The target is a DUF2742 domain-containing protein from Mycobacteriaceae.

Target sequence: MVIDPLELEAAIAAVYAAQLPIPVWWPAEARSAFIEEYASEAACMVLSEVDAIGDRMSDWAARSHVSDADESTMIASAQQVLLDEACSEVQYDLTEMIASKSAQLTAEAIFDHSPPRAQQHVVWPMAHQGRR

Starting minibinder: SEEKKEEKLKKFKKFVGIVMGNIVKNVEEVKKKDDDDDEDDEKIKEILSLGMEFLEFITEIFRKAGVDDESLKEVLIKSIAELVEAIIAILNN

All structures and binding effects described here are computed, and none has been measured.

## Mutant 1

On binder helix 2, Leu50 touches target Arg63, and Phe54 lies against target Met57, Trp60 and Met74. What does L50N+F54Q do?

Predicted binding is about the same, so the starting sequence remains the working design. Asn50 hydrogen-bonds to Arg63, while Gln54 keeps only Trp60. Binder Phe57 and Ile58 pick up the methionines, perhaps compensating.

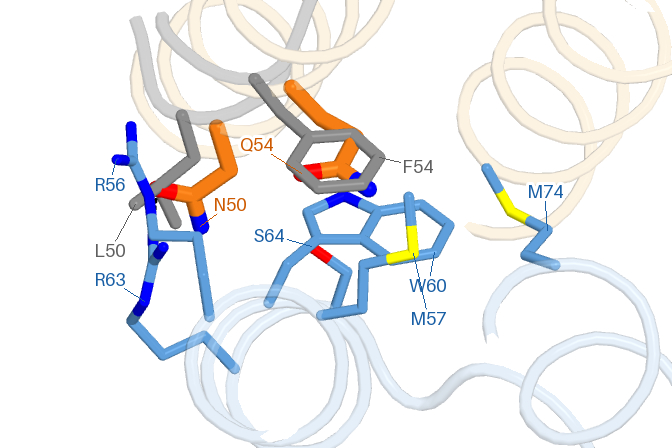
L50N+F54Q near target Trp60 and Arg63, with old side chains gray, new ones orange and target residues blue. In every panel, a dashed line is a polar contact in that particular model; the description keeps to bonds found in a majority of the models.

## Mutant 2

Phe15, on binder helix 1, contacts target Met57, Met74, Ser77 and Ala78, while Ala65, on helix 2, touches target Glu85. How does F15W+A65R fare?

The modelled interaction gets weaker. Trp15 meets target Ile53 but loses Met74 and Ser77, and Arg65 pairs with target Glu49. The pose shifts, possibly to accommodate the added bulk.

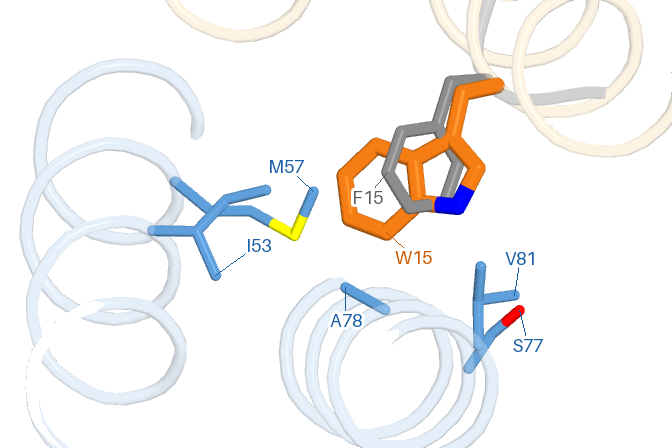
F15W near target Ile53, Met57 and Ala78, with the old binder overlaid on the new pose.

## Mutant 3

Binder Val19, on helix 1, rests on target Trp60, and Leu50 on target Arg63. What follows from V19M+L50Y?

Predicted binding is much weaker. Met19 also reaches target Met74, and Tyr50 hydrogen-bonds to target Arg56 and Asp59. These gains do not explain the result, though binder Phe15 loses target Ala78, which may signal crowding.

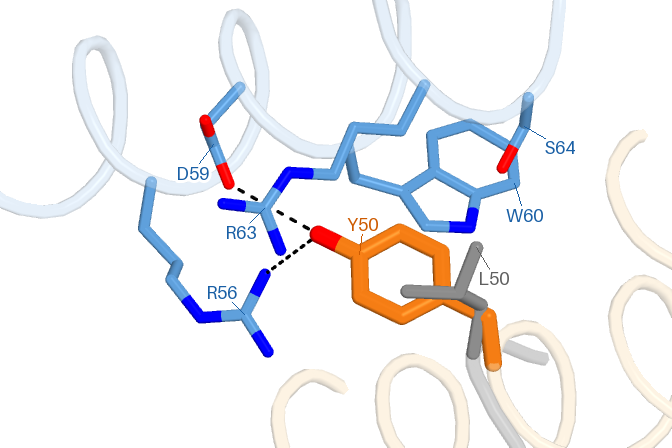
L50Y near target Arg56, Asp59, Trp60 and Arg63.

## Mutant 4

On binder helix 1, Lys11 grazes target Ser77 and Val81, and Ile18 touches target Met74. What is the effect of K11R+I18L?

The pair is expected to reduce affinity. Arg11 forms a salt bridge with target Asp84 and Leu18 keeps Met74, so the contacts leave the decline unexplained.

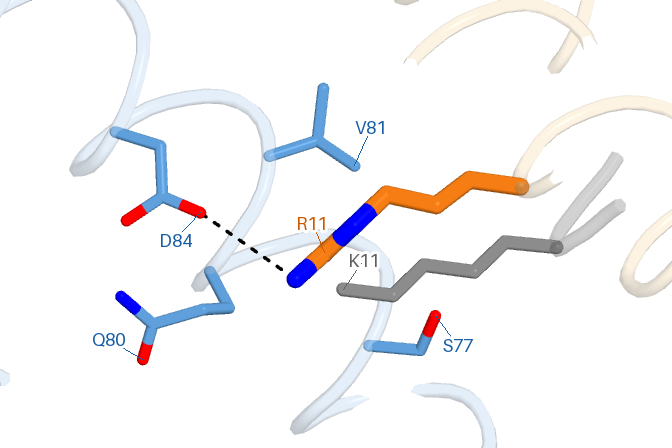
K11R near target Ser77, Val81 and Asp84.

## Mutant 5

Asn26, on binder helix 1, hydrogen-bonds to the backbone of target Ser64. How does N26D compare?

Predicted binding is weaker. Asp26 bonds to target His65 instead, and binder Asn22 also loses its bond to Ser64. Aspartate lacks asparagine's side-chain hydrogen-bond donor, which probably suits that backbone.

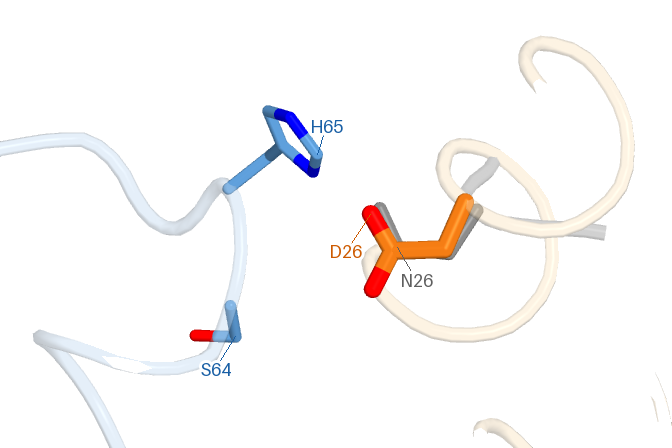
N26D beside target Ser64 and His65.

## Mutant 6

Binder Phe15 sits against target Met57, Met74, Ser77 and Ala78, and Asn26 bonds to target Ser64. What happens with F15A+N26A?

The modelled interaction gets much weaker, and no reliable pose emerges. Removing hydrophobic packing and a hydrogen bond together may leave too little to position helix 1.

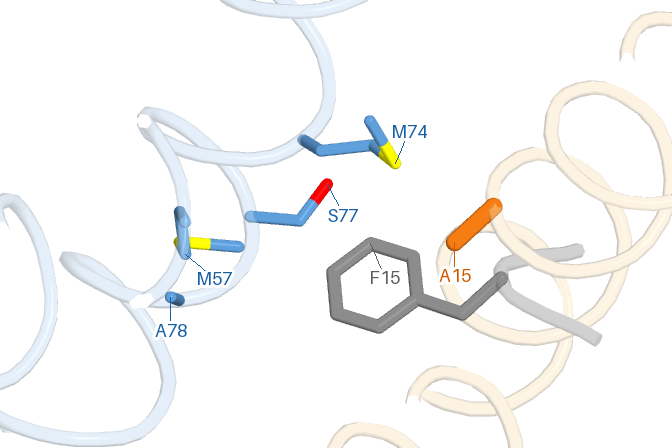
F15A near target Met57, Met74, Ser77 and Ala78.

## Mutant 7

What does F15L alone do, where the binder's ring meets those same target residues?

It is expected to enhance affinity, and this mutant becomes the working design. Leu15 keeps only Met74, but binder Phe57 gains target Met57, and the Leu50 backbone hydrogen-bonds to target Trp60. A smaller, still hydrophobic side chain may let helix 2 settle closer.

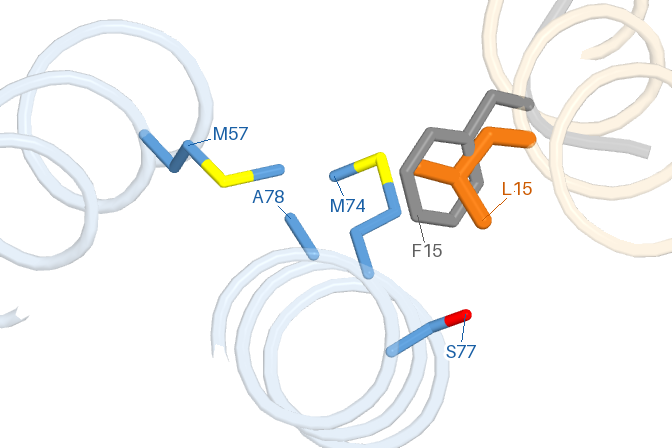
F15L near target Met57, Met74, Ser77 and Ala78.

## Mutant 8

On binder helix 2, Glu53 forms a salt bridge with target Arg56, and Phe54 contacts target Met57, Trp60 and Met74. What comes of E53R+F54L?

Predicted binding is far weaker, with no dependable pose. Placing a positive charge opposite Arg56 is a plausible cause, though Leu54 may contribute.

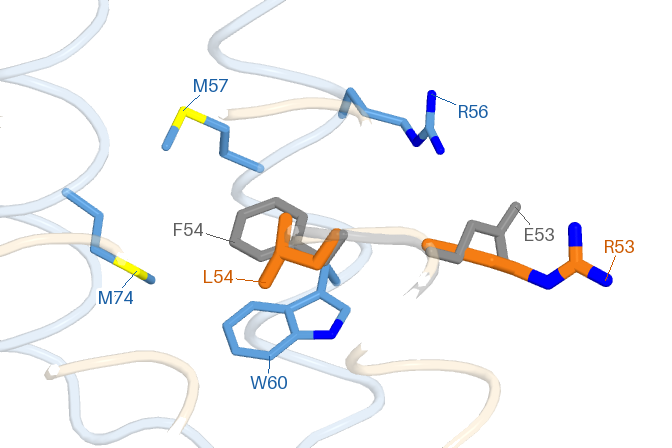
E53R+F54L near target Arg56, Met57 and Trp60, with the mutant overlaid on the earlier pose.

## Mutant 9

Binder Leu15 touches target Met74, while Asn22 contacts target Trp60 and bonds to the Ser64 backbone. How does L15Y+N22Q turn out?

The modelled interaction becomes much weaker. Tyr15 regains the original ring's contacts, while binder Phe57 loses target Met57. The longer Gln22 bonds to the backbone of target His65 instead. Either change could disturb the fit.

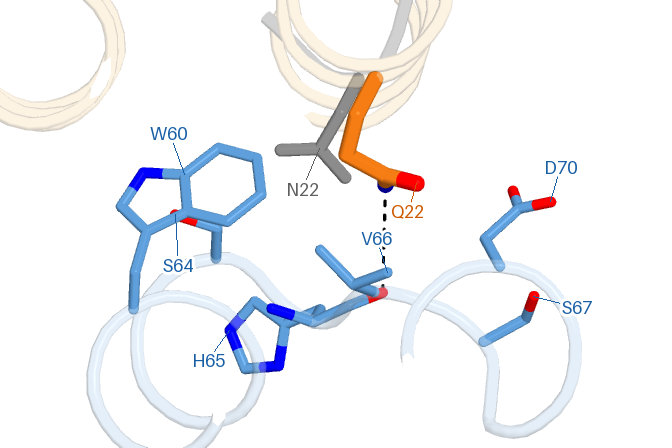
N22Q near target Trp60, Ser64, His65 and Val66.

## Mutant 10

On binder helix 2, Phe57 covers target Ile53, Arg56 and Met57, and Ile61 touches target Ile53 and Leu82. What does F57L+I61Y bring?

A large reduction in affinity is expected. Leu57 no longer reaches Met57, and Tyr61 keeps the same partners as isoleucine. Lost coverage or excess bulk could be responsible.

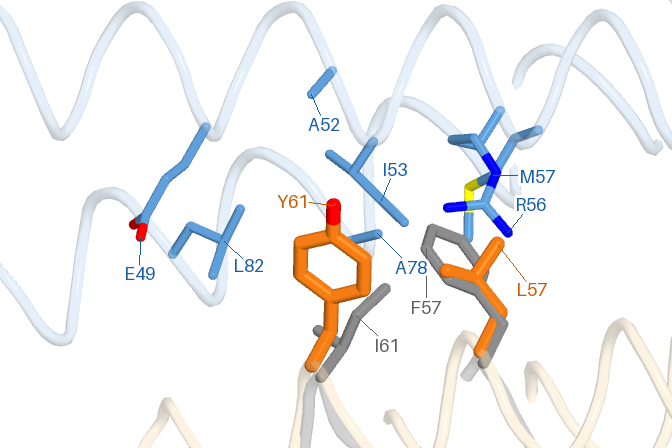
F57L+I61Y near target Ile53, Arg56, Met57 and Leu82.

## Mutant 11

Lys4, early in binder helix 1, hydrogen-bonds to target Ser88, and Phe54 contacts target Met57, Trp60 and Met74. Where does K4H+F54M lead?

Predicted binding is stronger, and both substitutions enter the working design. His4 has no lasting target contact, whereas Met54 keeps the ring's partners and adds target Arg56. Flexible methionine may fit this surface more closely, although its effect is not isolated.

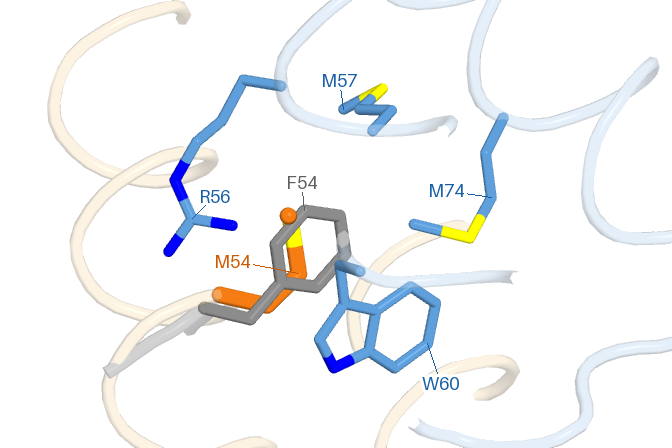
F54M among target Arg56, Met57, Trp60 and Met74.

## Mutant 12

Binder His4 has no stable partner on the target, and Ala65 touches target Glu85. What results from H4K+A65G?

The modelled interaction is essentially unchanged, and the working design stays. Lys4 finds no lasting partner either, and Gly65 only brushes target Val81 and Glu85. This suggests, without proving, that Met54 drove the previous gain.

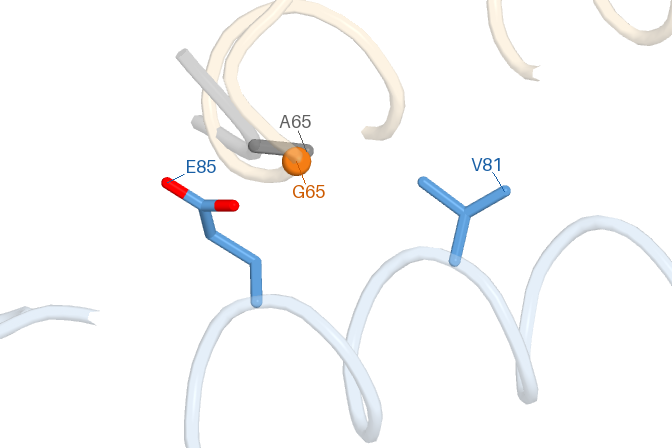
A65G beside target Val81 and Glu85.

## Mutant 13

Binder Leu50 leans on target Arg63, and its backbone bonds to target Trp60. How does L50Q perform?

Predicted binding holds level, so leucine stays. Gln50 retains the backbone bond and trades the Arg63 contact for a hydrogen bond to target Ser64, apparently an even exchange.

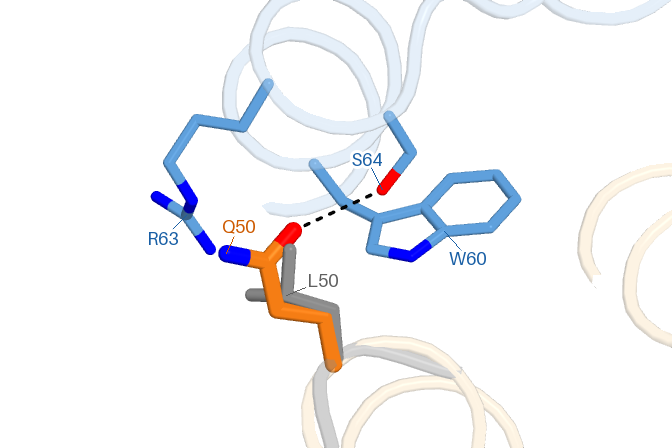
L50Q near target Trp60, Arg63 and Ser64.

## Mutant 14

Lys64, on binder helix 2, only skims target Glu85 and Gln91. What does K64Y do?

Little change in affinity is expected, and it is not kept. Tyr64 lies against target Leu82 and hydrogen-bonds to Gln91, but binder Ile58 loses target Met57, possibly offsetting the gain.

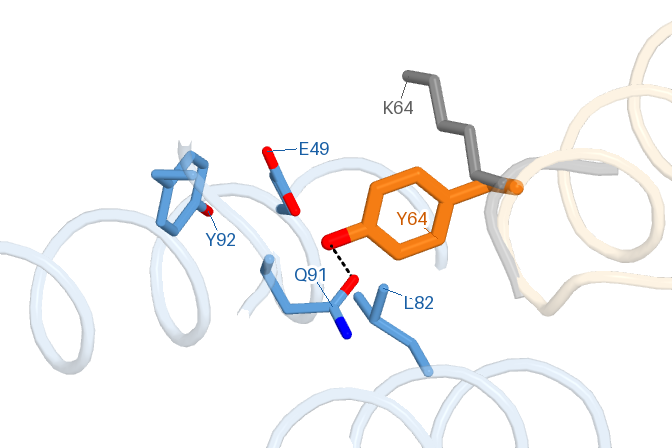
K64Y near target Leu82, Gln91 and Tyr92.

## Mutant 15

Lys14, on binder helix 1, grazes target Thr73, and Met54 contacts target Arg56, Met57, Trp60 and Met74. How does K14R+M54Y compare?

Predicted binding is far weaker. Arg14 remains peripheral, Tyr54 loses Arg56, and the backbone bond from binder Leu50 to Trp60 disappears. A rigid ring with an added hydroxyl may fit poorly here.

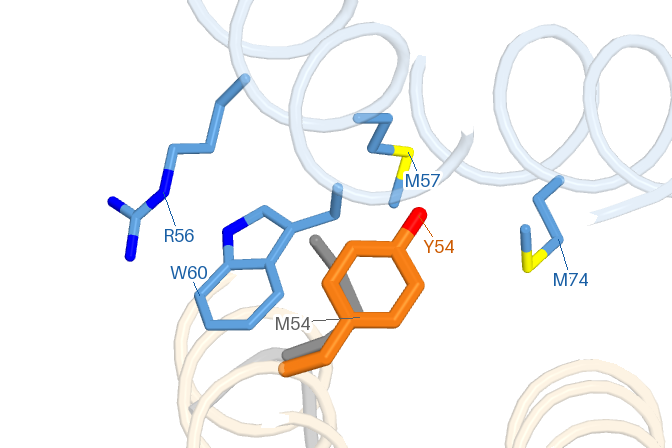
M54Y among target Arg56, Met57, Trp60 and Met74.

## Mutant 16

Binder Ile18 contacts target Asp70, Thr73 and Met74, and Val19 touches target Trp60. What is the effect of I18F+V19I?

The modelled interaction stays about as strong, and neither substitution is kept. Both larger residues retain their partners, while binder Asn22 loses Trp60 and Met54 loses Met74, so the extra bulk may simply redistribute packing.

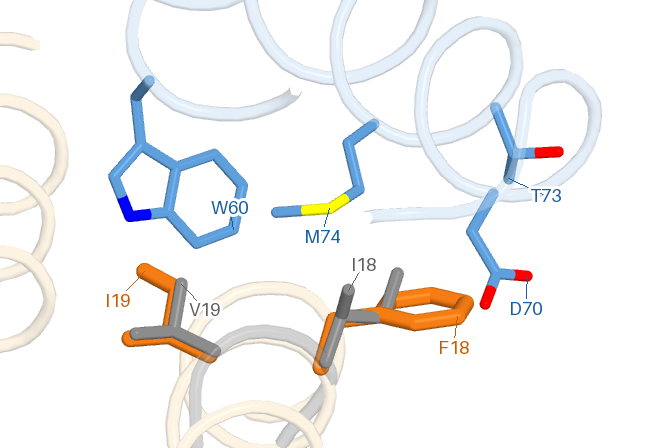
I18F+V19I near target Trp60, Asp70, Thr73 and Met74.

## What this target wants

The best design overall is mutant 11, carrying K4H+F15L+F54M, with much stronger predicted binding than the start.

Final sequence: SEEHKEEKLKKFKKLVGIVMGNIVKNVEEVKKKDDDDDEDDEKIKEILSLGMEMLEFITEIFRKAGVDDESLKEVLIKSIAELVEAIIAILNN

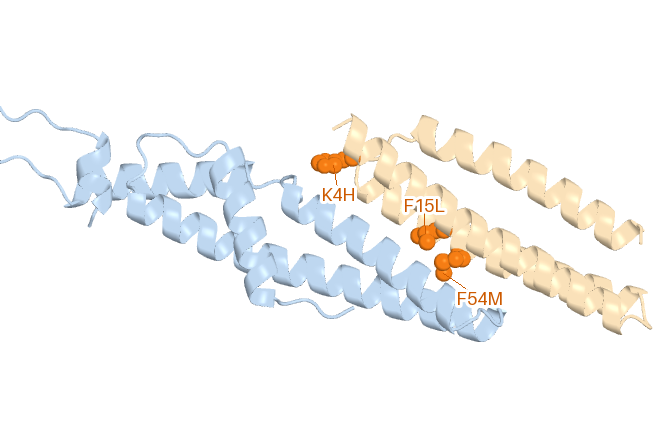
The final complex, with the target pale blue, the binder pale orange and side chains differing from the start as orange spheres.

The predictions favor hydrophobic side chains of well-matched size against target Ile53, Met57, Trp60 and Met74. On the binder, that means leucine at 15 and probably methionine at 54, supported by Ile18, Val19, Phe57, Ile58 and Ile61, with Phe62 against target Val81.

Around this core, the favored design keeps Asn22 and Asn26 bonded to the target's Ser64 backbone, Glu53 paired with target Arg56, and Lys8 with target Glu85. Binder positions 4 and 64 appear tolerant, as does 50 toward asparagine or glutamine.

The predictions argue against aspartate at binder position 26. Less certainly, since these came in pairs, they disfavor alanine, tryptophan or tyrosine at 15, tyrosine at 50, 54 or 61, leucine at 57 and arginine at 53. Extra contacts alone do not reliably strengthen predicted binding.